Antibody Fv design against an Enterococcus DUF2969 family protein

The binder covers a surface of the Enterococcus DUF2969 family protein made up of a strand, the loop leading into it, and a neighbouring helix bearing both hydrophobic and acidic side chains. All structures and outcomes here are model predictions, not experimental results.

Target sequence: MAKKNKDIQVQIQDAQKQVNGKTIEVIQLVIGKKIIGELIPDGKNFQIFVDGNSLGAAKSLDDGIEAVIRNWNLHD

Starting design: VH: QVQLVQSGAEVKKPGASVKVSCKAFGYTFTDFTYHWVRQAPGQGLEWVGWIQPKYNIVRYAQKFQGRVTMTRDTSISTAYMELSRLRSDDTAVYYCARNAGTRLSGWIAYWGQGTMVTVSS VL: DIQMTQSPSSVSASVGDRVTIACQASQSVDNDLNWYQQRPGKAPQLLIYKASNLHSGVPSRFSGSGSGTDFTLTINSLQPEDFATYYCQQDKNYPLTFGGGTKLEIK

Residues are numbered sequentially along each chain, not by an antibody scheme. At the start, CDR-H2 pairs its backbone with target V10 and I12, and CDR-H3 meets the helix at target L61 and D62. Each design is made from, and compared with, the best so far, called the working design.

1. Heavy-chain V58S replaces a valine that rests against target Q9 and Q11 and shares backbone hydrogen bonds with target V10 and I12. According to the structural model, the mutation greatly decreases binding, and it is dropped. No reliable pose emerges. Serine is less hydrophobic and less suited to a strand than valine, which probably undermines the pairing.

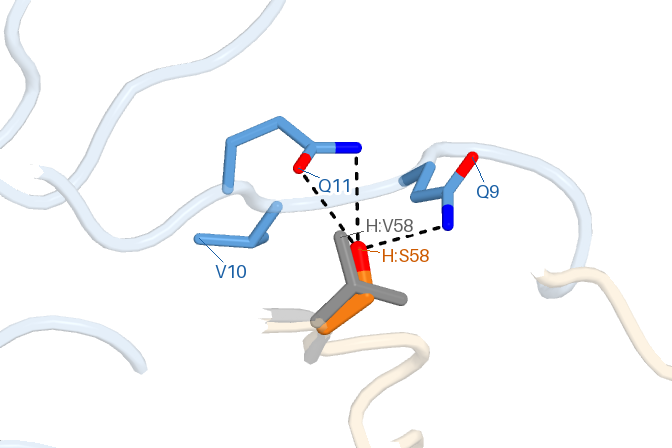
Heavy-chain V58S, with the old side chain in gray, the new one in orange, and target Q9, V10 and Q11 in blue. Here and below, any dashes link polar atoms that lie close in one sampled model; only those that persist from model to model count as bonds in the text.

2. Heavy-chain I57W, V58L, R59F and R103H come together. Besides the V58 contacts, they alter I57, which touches target I12 and I69; R59, which touches target I12 and forms a salt bridge with target D14; and R103, which bridges to target D62 and E66. In this variant, the predicted interaction is greatly weakened, and the starting design stays. The model cannot place the binder with confidence. Crowding and lost charge pairs are plausible causes, but no mutation can be singled out.

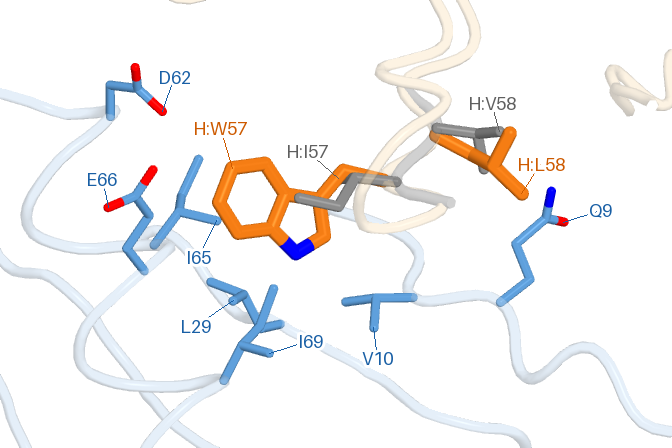
Heavy-chain I57W and V58L, overlaid on the earlier pose, near target Q9, V10, I65 and I69.

3. Light-chain A51T changes a CDR-L2 residue with no stable target contact. Introducing it is expected to leave binding about the same, and it is not kept. The threonine makes no lasting contact either, presumably because it lies outside the interface.

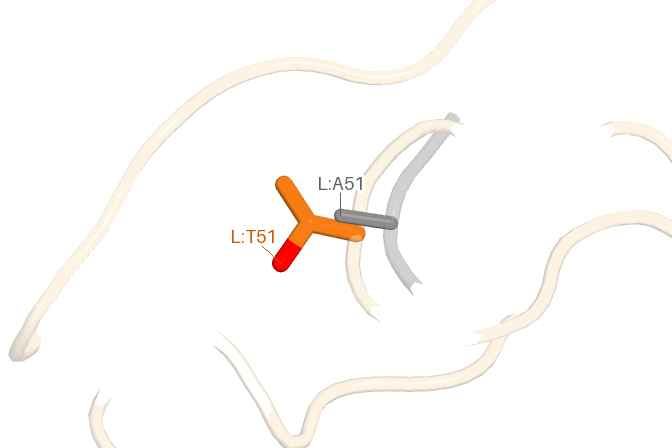
Light-chain A51T, with no target residue close enough to draw.

4. Heavy-chain N56Y, I57D, V58Y and L104Y alter both contacting loops. N56 hydrogen bonds to target D7, Q9 and V10, heavy-chain I57 and V58 line the strand, and heavy-chain L104 lies against target L61 and D62. In a word, the prediction is worse, by a wide margin, and the set is discarded. There is no trustworthy pose to inspect. Three bulky rings and a charge at a hydrophobic contact could each contribute.

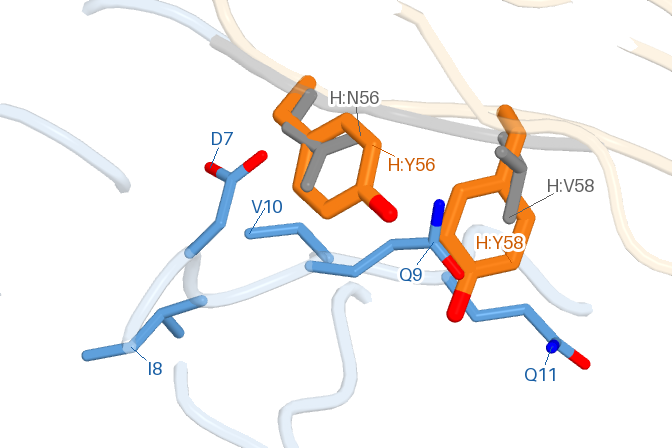
Heavy-chain N56Y and V58Y, overlaid on the earlier pose, beside target D7 through Q11.

5. Heavy-chain I51S, N56L, V58R and L104F change a CDR-H2 isoleucine that only grazes target Q9, two strand-pairing residues, and the leucine on the helix. In silico, the combination should lower affinity sharply, and it is not kept. The binder's placement is uncertain. Losing the asparagine's hydrogen bonds or the valine's shape may be responsible, though the effects cannot be separated.

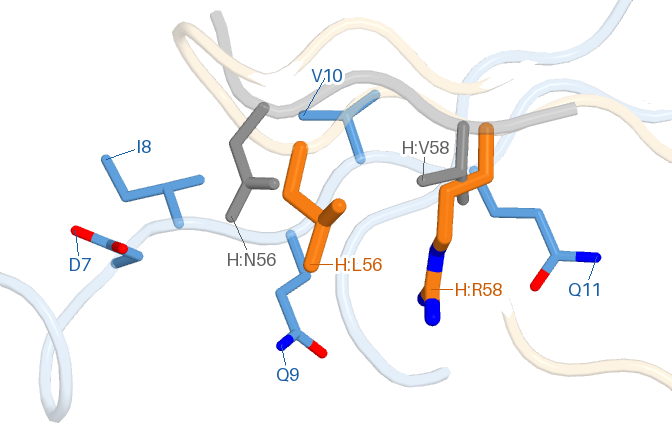
Heavy-chain N56L and V58R beside target D7 through Q11.

6. Heavy-chain N56H replaces the asparagine that hydrogen bonds to target D7 and Q9. According to the structural model, it decreases binding, so asparagine stays. Histidine still touches target Q9 and pairs with the target V10 backbone, but the side-chain hydrogen bonds disappear. Target Q9 also trades a bond to the heavy-chain M70 backbone for one to heavy-chain Y60. The ring seems to fit this polar network less well than the amide.

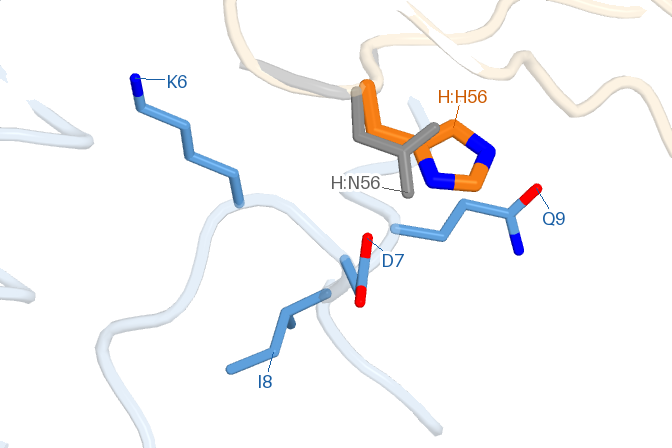
Heavy-chain N56H with target K6, D7, I8 and Q9.

7. Heavy-chain S105T adds a methyl group to a CDR-H3 residue with no stable target contact. In this variant, the predicted interaction is strengthened, and it becomes the working design. Threonine makes no steady contact itself, but heavy-chain R103 gains a hydrogen bond to target S60, and the heavy-chain L104 backbone gains one to target D62. The R103 salt bridge to target E66 is lost, as is the bond from heavy-chain N56 to the target D7 backbone. The benefit may be indirect, with the branched side chain adjusting the loop's shape.

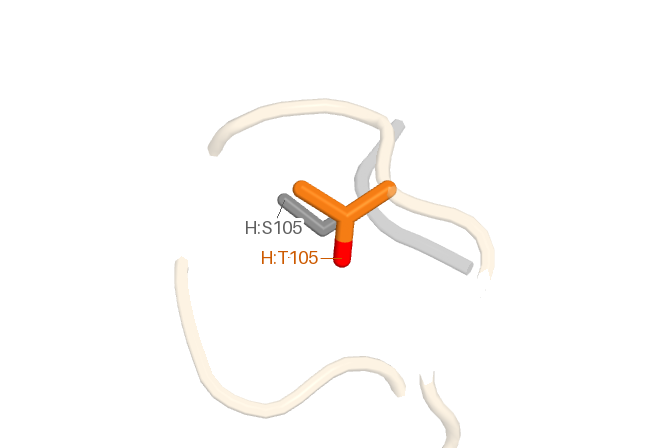
Heavy-chain S105T, with no target residue near enough to show.

8. Heavy-chain N56H returns on the new background, where the asparagine still hydrogen bonds to target D7 and Q9. Introducing it is predicted to lower binding, and it is dropped. Histidine now keeps a hydrogen bond to target D7, but not to Q9, which again switches from heavy-chain M70 to Y60. Heavy-chain I57 also loses touch with target I69. The disturbance around target Q9, common to both histidine designs, is a likely cause.

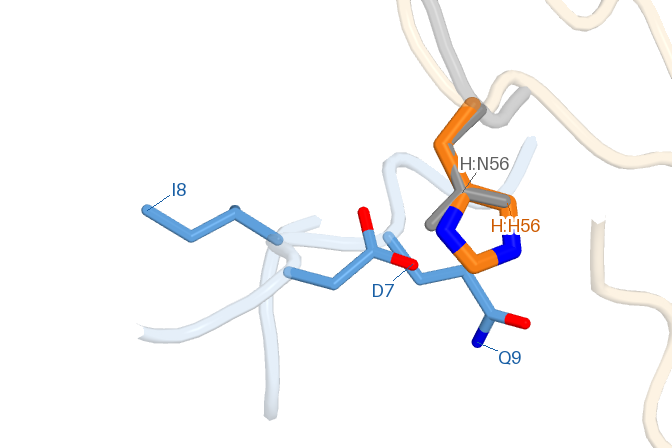
Heavy-chain N56H with target D7, I8 and Q9.

9. Heavy-chain I51D puts an acid in place of the isoleucine that grazes target Q9. The prediction, in short, is much worse, and isoleucine stays. Aspartate has no stable target contact, heavy-chain N56 loses its hydrogen bond to target Q9, and heavy-chain I57 leaves target I69. A negative charge at the base of CDR-H2 may distort the loop.

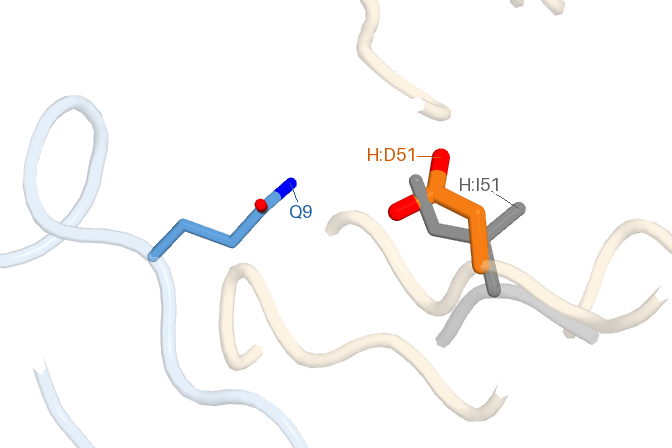
Heavy-chain I51D with target Q9.

10. Heavy-chain L104I reshapes a residue that now lies against target D62 and I65, with a backbone hydrogen bond to D62. In silico, it should raise affinity, and it joins the working design. Isoleucine keeps that bond and contacts target L61 and D62. Heavy-chain Y55 reaches target I65, heavy-chain N56 regains the target D7 backbone, and heavy-chain I57 exchanges target I69 for L29. Branching nearer the backbone may seat the whole interface better.

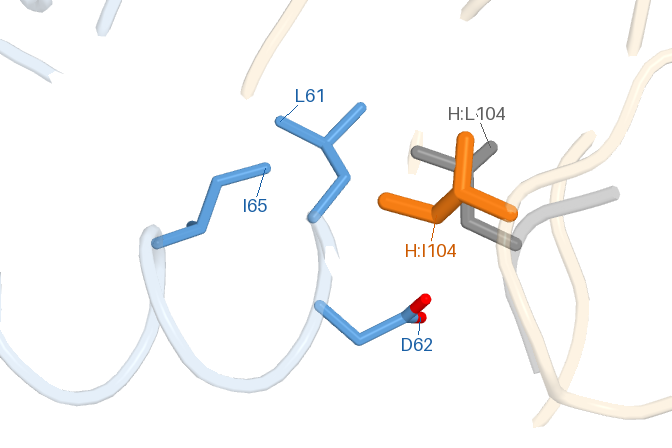
Heavy-chain L104I with target L61, D62 and I65.

11. Heavy-chain R103S removes an arginine that here hydrogen bonds to target S60 and forms a salt bridge with target D63. According to the structural model, binding is essentially unaffected, and the working design stands. Serine only brushes target D62, and heavy-chain Y55 loses target I65. The arginine's polar contacts may barely repay the cost of ordering and desolvating it.

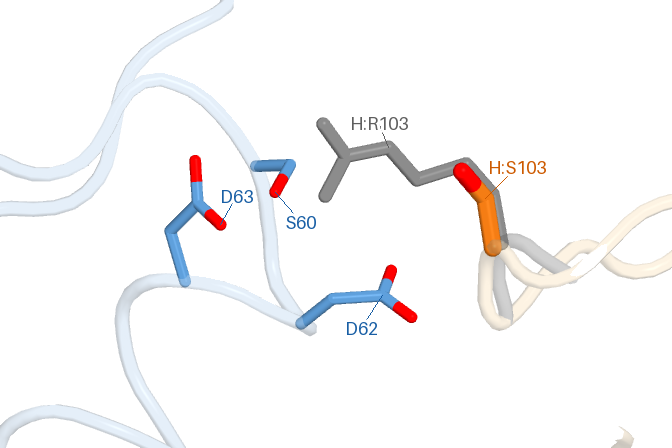
Heavy-chain R103S with target S60, D62 and D63.

12. Heavy-chain I57V shortens a side chain nestled among target V10, I12, L29 and I65. In this variant, the predicted interaction is preserved, and the working design is unchanged. Valine keeps all of these but L29, while heavy-chain R103 loses its bond to target S60. A smaller branched hydrophobe appears to be enough.

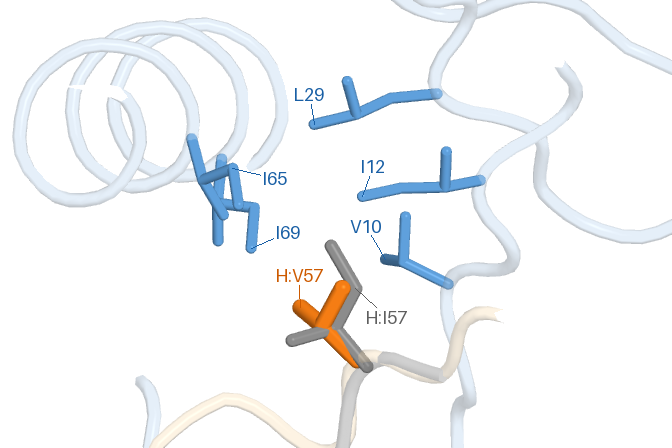
Heavy-chain I57V with target V10, I12, L29, I65 and I69.

13. Heavy-chain Y55L, I57V and R103S are combined with light-chain N93Y. Heavy-chain Y55 lies across target I65, E66 and I69, heavy-chain I57 and R103 have the contacts just described, and light-chain N93, in CDR-L3, has no steady ones. Introducing the set is predicted to raise binding, and all four enter the working design. Heavy-chain L55 touches target I69, V57 touches target I12, and S103 brushes target D62; light-chain Y93 makes no stable contact. Heavy-chain I104 gains target I65 and E66, and heavy-chain T105 gains target L61. Smaller side chains may let CDR-H3 settle closer to the helix, but no single mutation can take the credit.

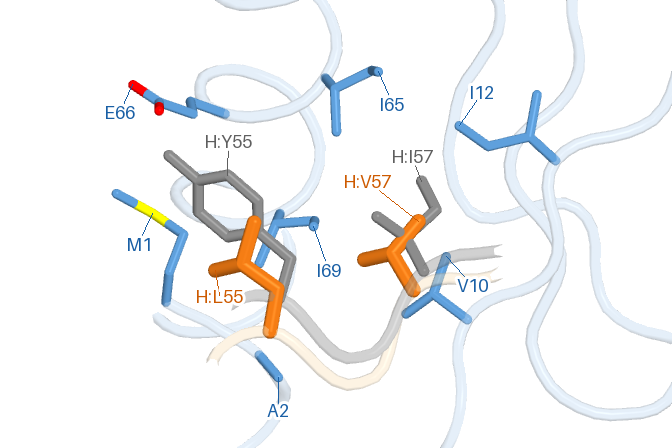
Heavy-chain I57V and Y55L with target V10, I12, I65, E66 and I69.

14. Heavy-chain R59G removes the side chain that rests on target I12 and forms a salt bridge with target D14. In a word, the predicted result is worse, and arginine stays. Glycine scarcely reaches target I12 and cannot pair with the acid, which probably accounts for the loss.

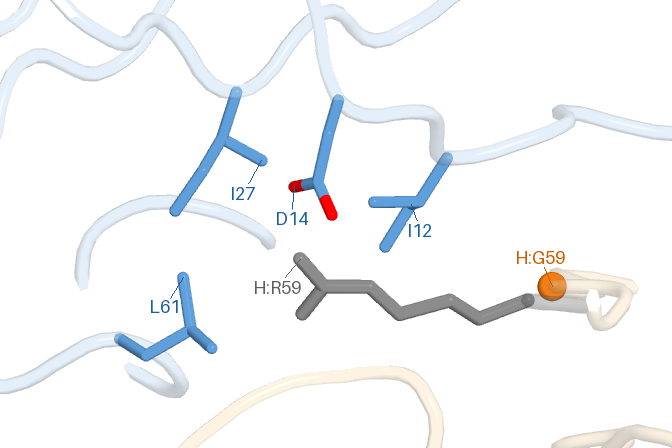
Heavy-chain R59G with target I12, D14, I27 and L61.

15. Heavy-chain R59E reverses the charge at the same contact with target I12 and D14. In silico, it should lower affinity greatly, and it is discarded. No dependable pose is found. Glutamate likely adds repulsion from target D14 to the loss of the salt bridge.

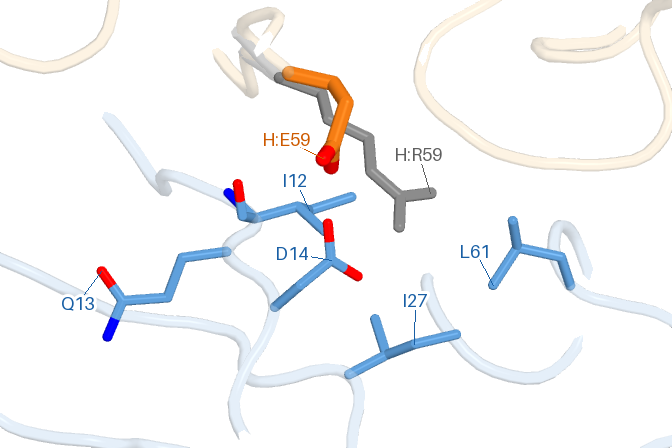
Heavy-chain R59E, overlaid on the earlier pose, near target I12, D14 and I27.

16. Heavy-chain N56G and R59Y accompany the heavy-chain reversions I104L and T105S. The asparagine bonds along target D7 through V10, and the arginine meets target I12 and D14. The isoleucine and threonine both hydrogen bond to target D62 and between them cover target L61, I65 and E66. In this variant, the modelled interaction is severely weakened, and nothing is kept. The pose is unreliable, perhaps because the holds on strand and helix are loosened together.

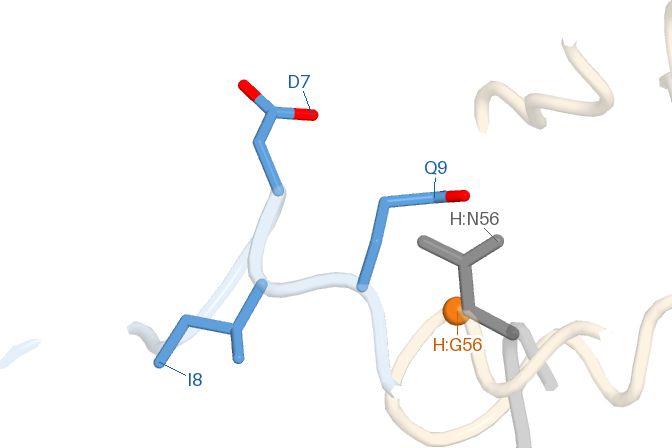
Heavy-chain N56G with target D7, I8 and Q9.

17. Heavy-chain I51S, now alone, replaces the isoleucine that grazes target Q9. Introducing it is expected to leave binding intact, and the working design stands. Serine makes no stable target contact, and heavy-chain T105 loses target L61. This tolerance suggests that aspartate's charge, more than the missing isoleucine, hurts design 9.

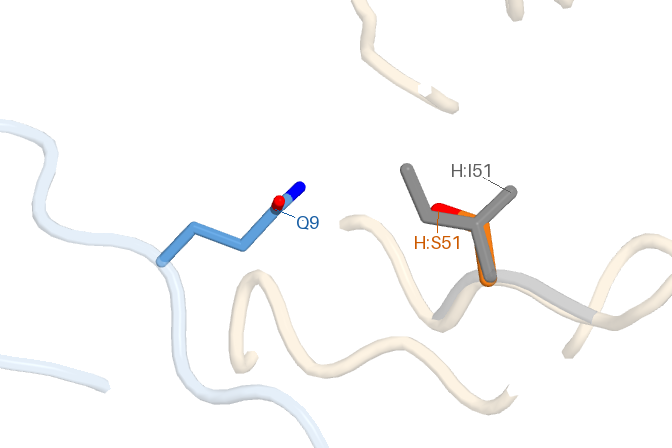
Heavy-chain I51S with target Q9.

18. Heavy-chain R59N, S103R and I104V come with light-chain Y94F. The original arginine contacts target I12 and D14, the serine brushes target D62, the isoleucine covers target D62, I65 and E66, and the tyrosine grazes target L61. Summed up in a word, the prediction is worse, and the set is dropped. Heavy-chain N59 keeps target I12 without the salt bridge, R103 leans on target D62, and V104 contacts target L61 and D62 but not I65 or E66. Light-chain F94 only skims target D14 and L61. The lost charge pair and reduced reach along the helix are both plausible causes.

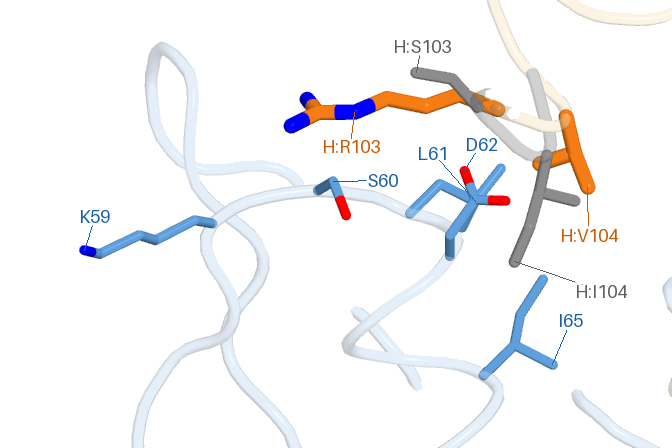
Heavy-chain I104V and S103R, with the old binder overlaid on the new pose, near target S60, L61, D62 and I65.

Design 13 is the best overall and is predicted to bind far better than the start. It carries heavy-chain Y55L, I57V, R103S, L104I and S105T, plus light-chain N93Y.

Final design: VH: QVQLVQSGAEVKKPGASVKVSCKAFGYTFTDFTYHWVRQAPGQGLEWVGWIQPKLNVVRYAQKFQGRVTMTRDTSISTAYMELSRLRSDDTAVYYCARNAGTSITGWIAYWGQGTMVTVSS VL: DIQMTQSPSSVSASVGDRVTIACQASQSVDNDLNWYQQRPGKAPQLLIYKASNLHSGVPSRFSGSGSGTDFTLTINSLQPEDFATYYCQQDKYYPLTFGGGTKLEIK

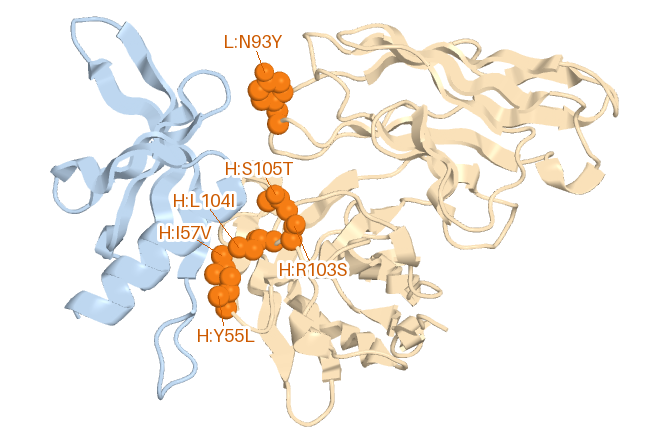
The final complex, with the target in pale blue, the binder in pale orange, and side chains that differ from the start as orange spheres.

Against this target, the predictions favor a CDR-H2 that pairs with the backbone of target V10 and I12. In the heavy chain, that means a compact amide at 56 for target D7 and Q9, isoleucine or valine at 57 against target I12, valine at 58, and arginine at 59 opposite target D14. Heavy-chain W50, Y60, Q65, M70 and R72 add contacts whose importance is untested.

On the helix, the predictions favor the branched heavy-chain pair I104 and T105 around target D62, with heavy-chain L55 covering target I69 in the best design. Heavy-chain 103 accepts arginine or serine, and the light chain makes little contact. The heavy-chain changes to avoid are those predicted to weaken binding: aspartate at 51, histidine at 56, serine at 58, glycine or glutamate at 59, and several bulky replacements at once along the paired strand.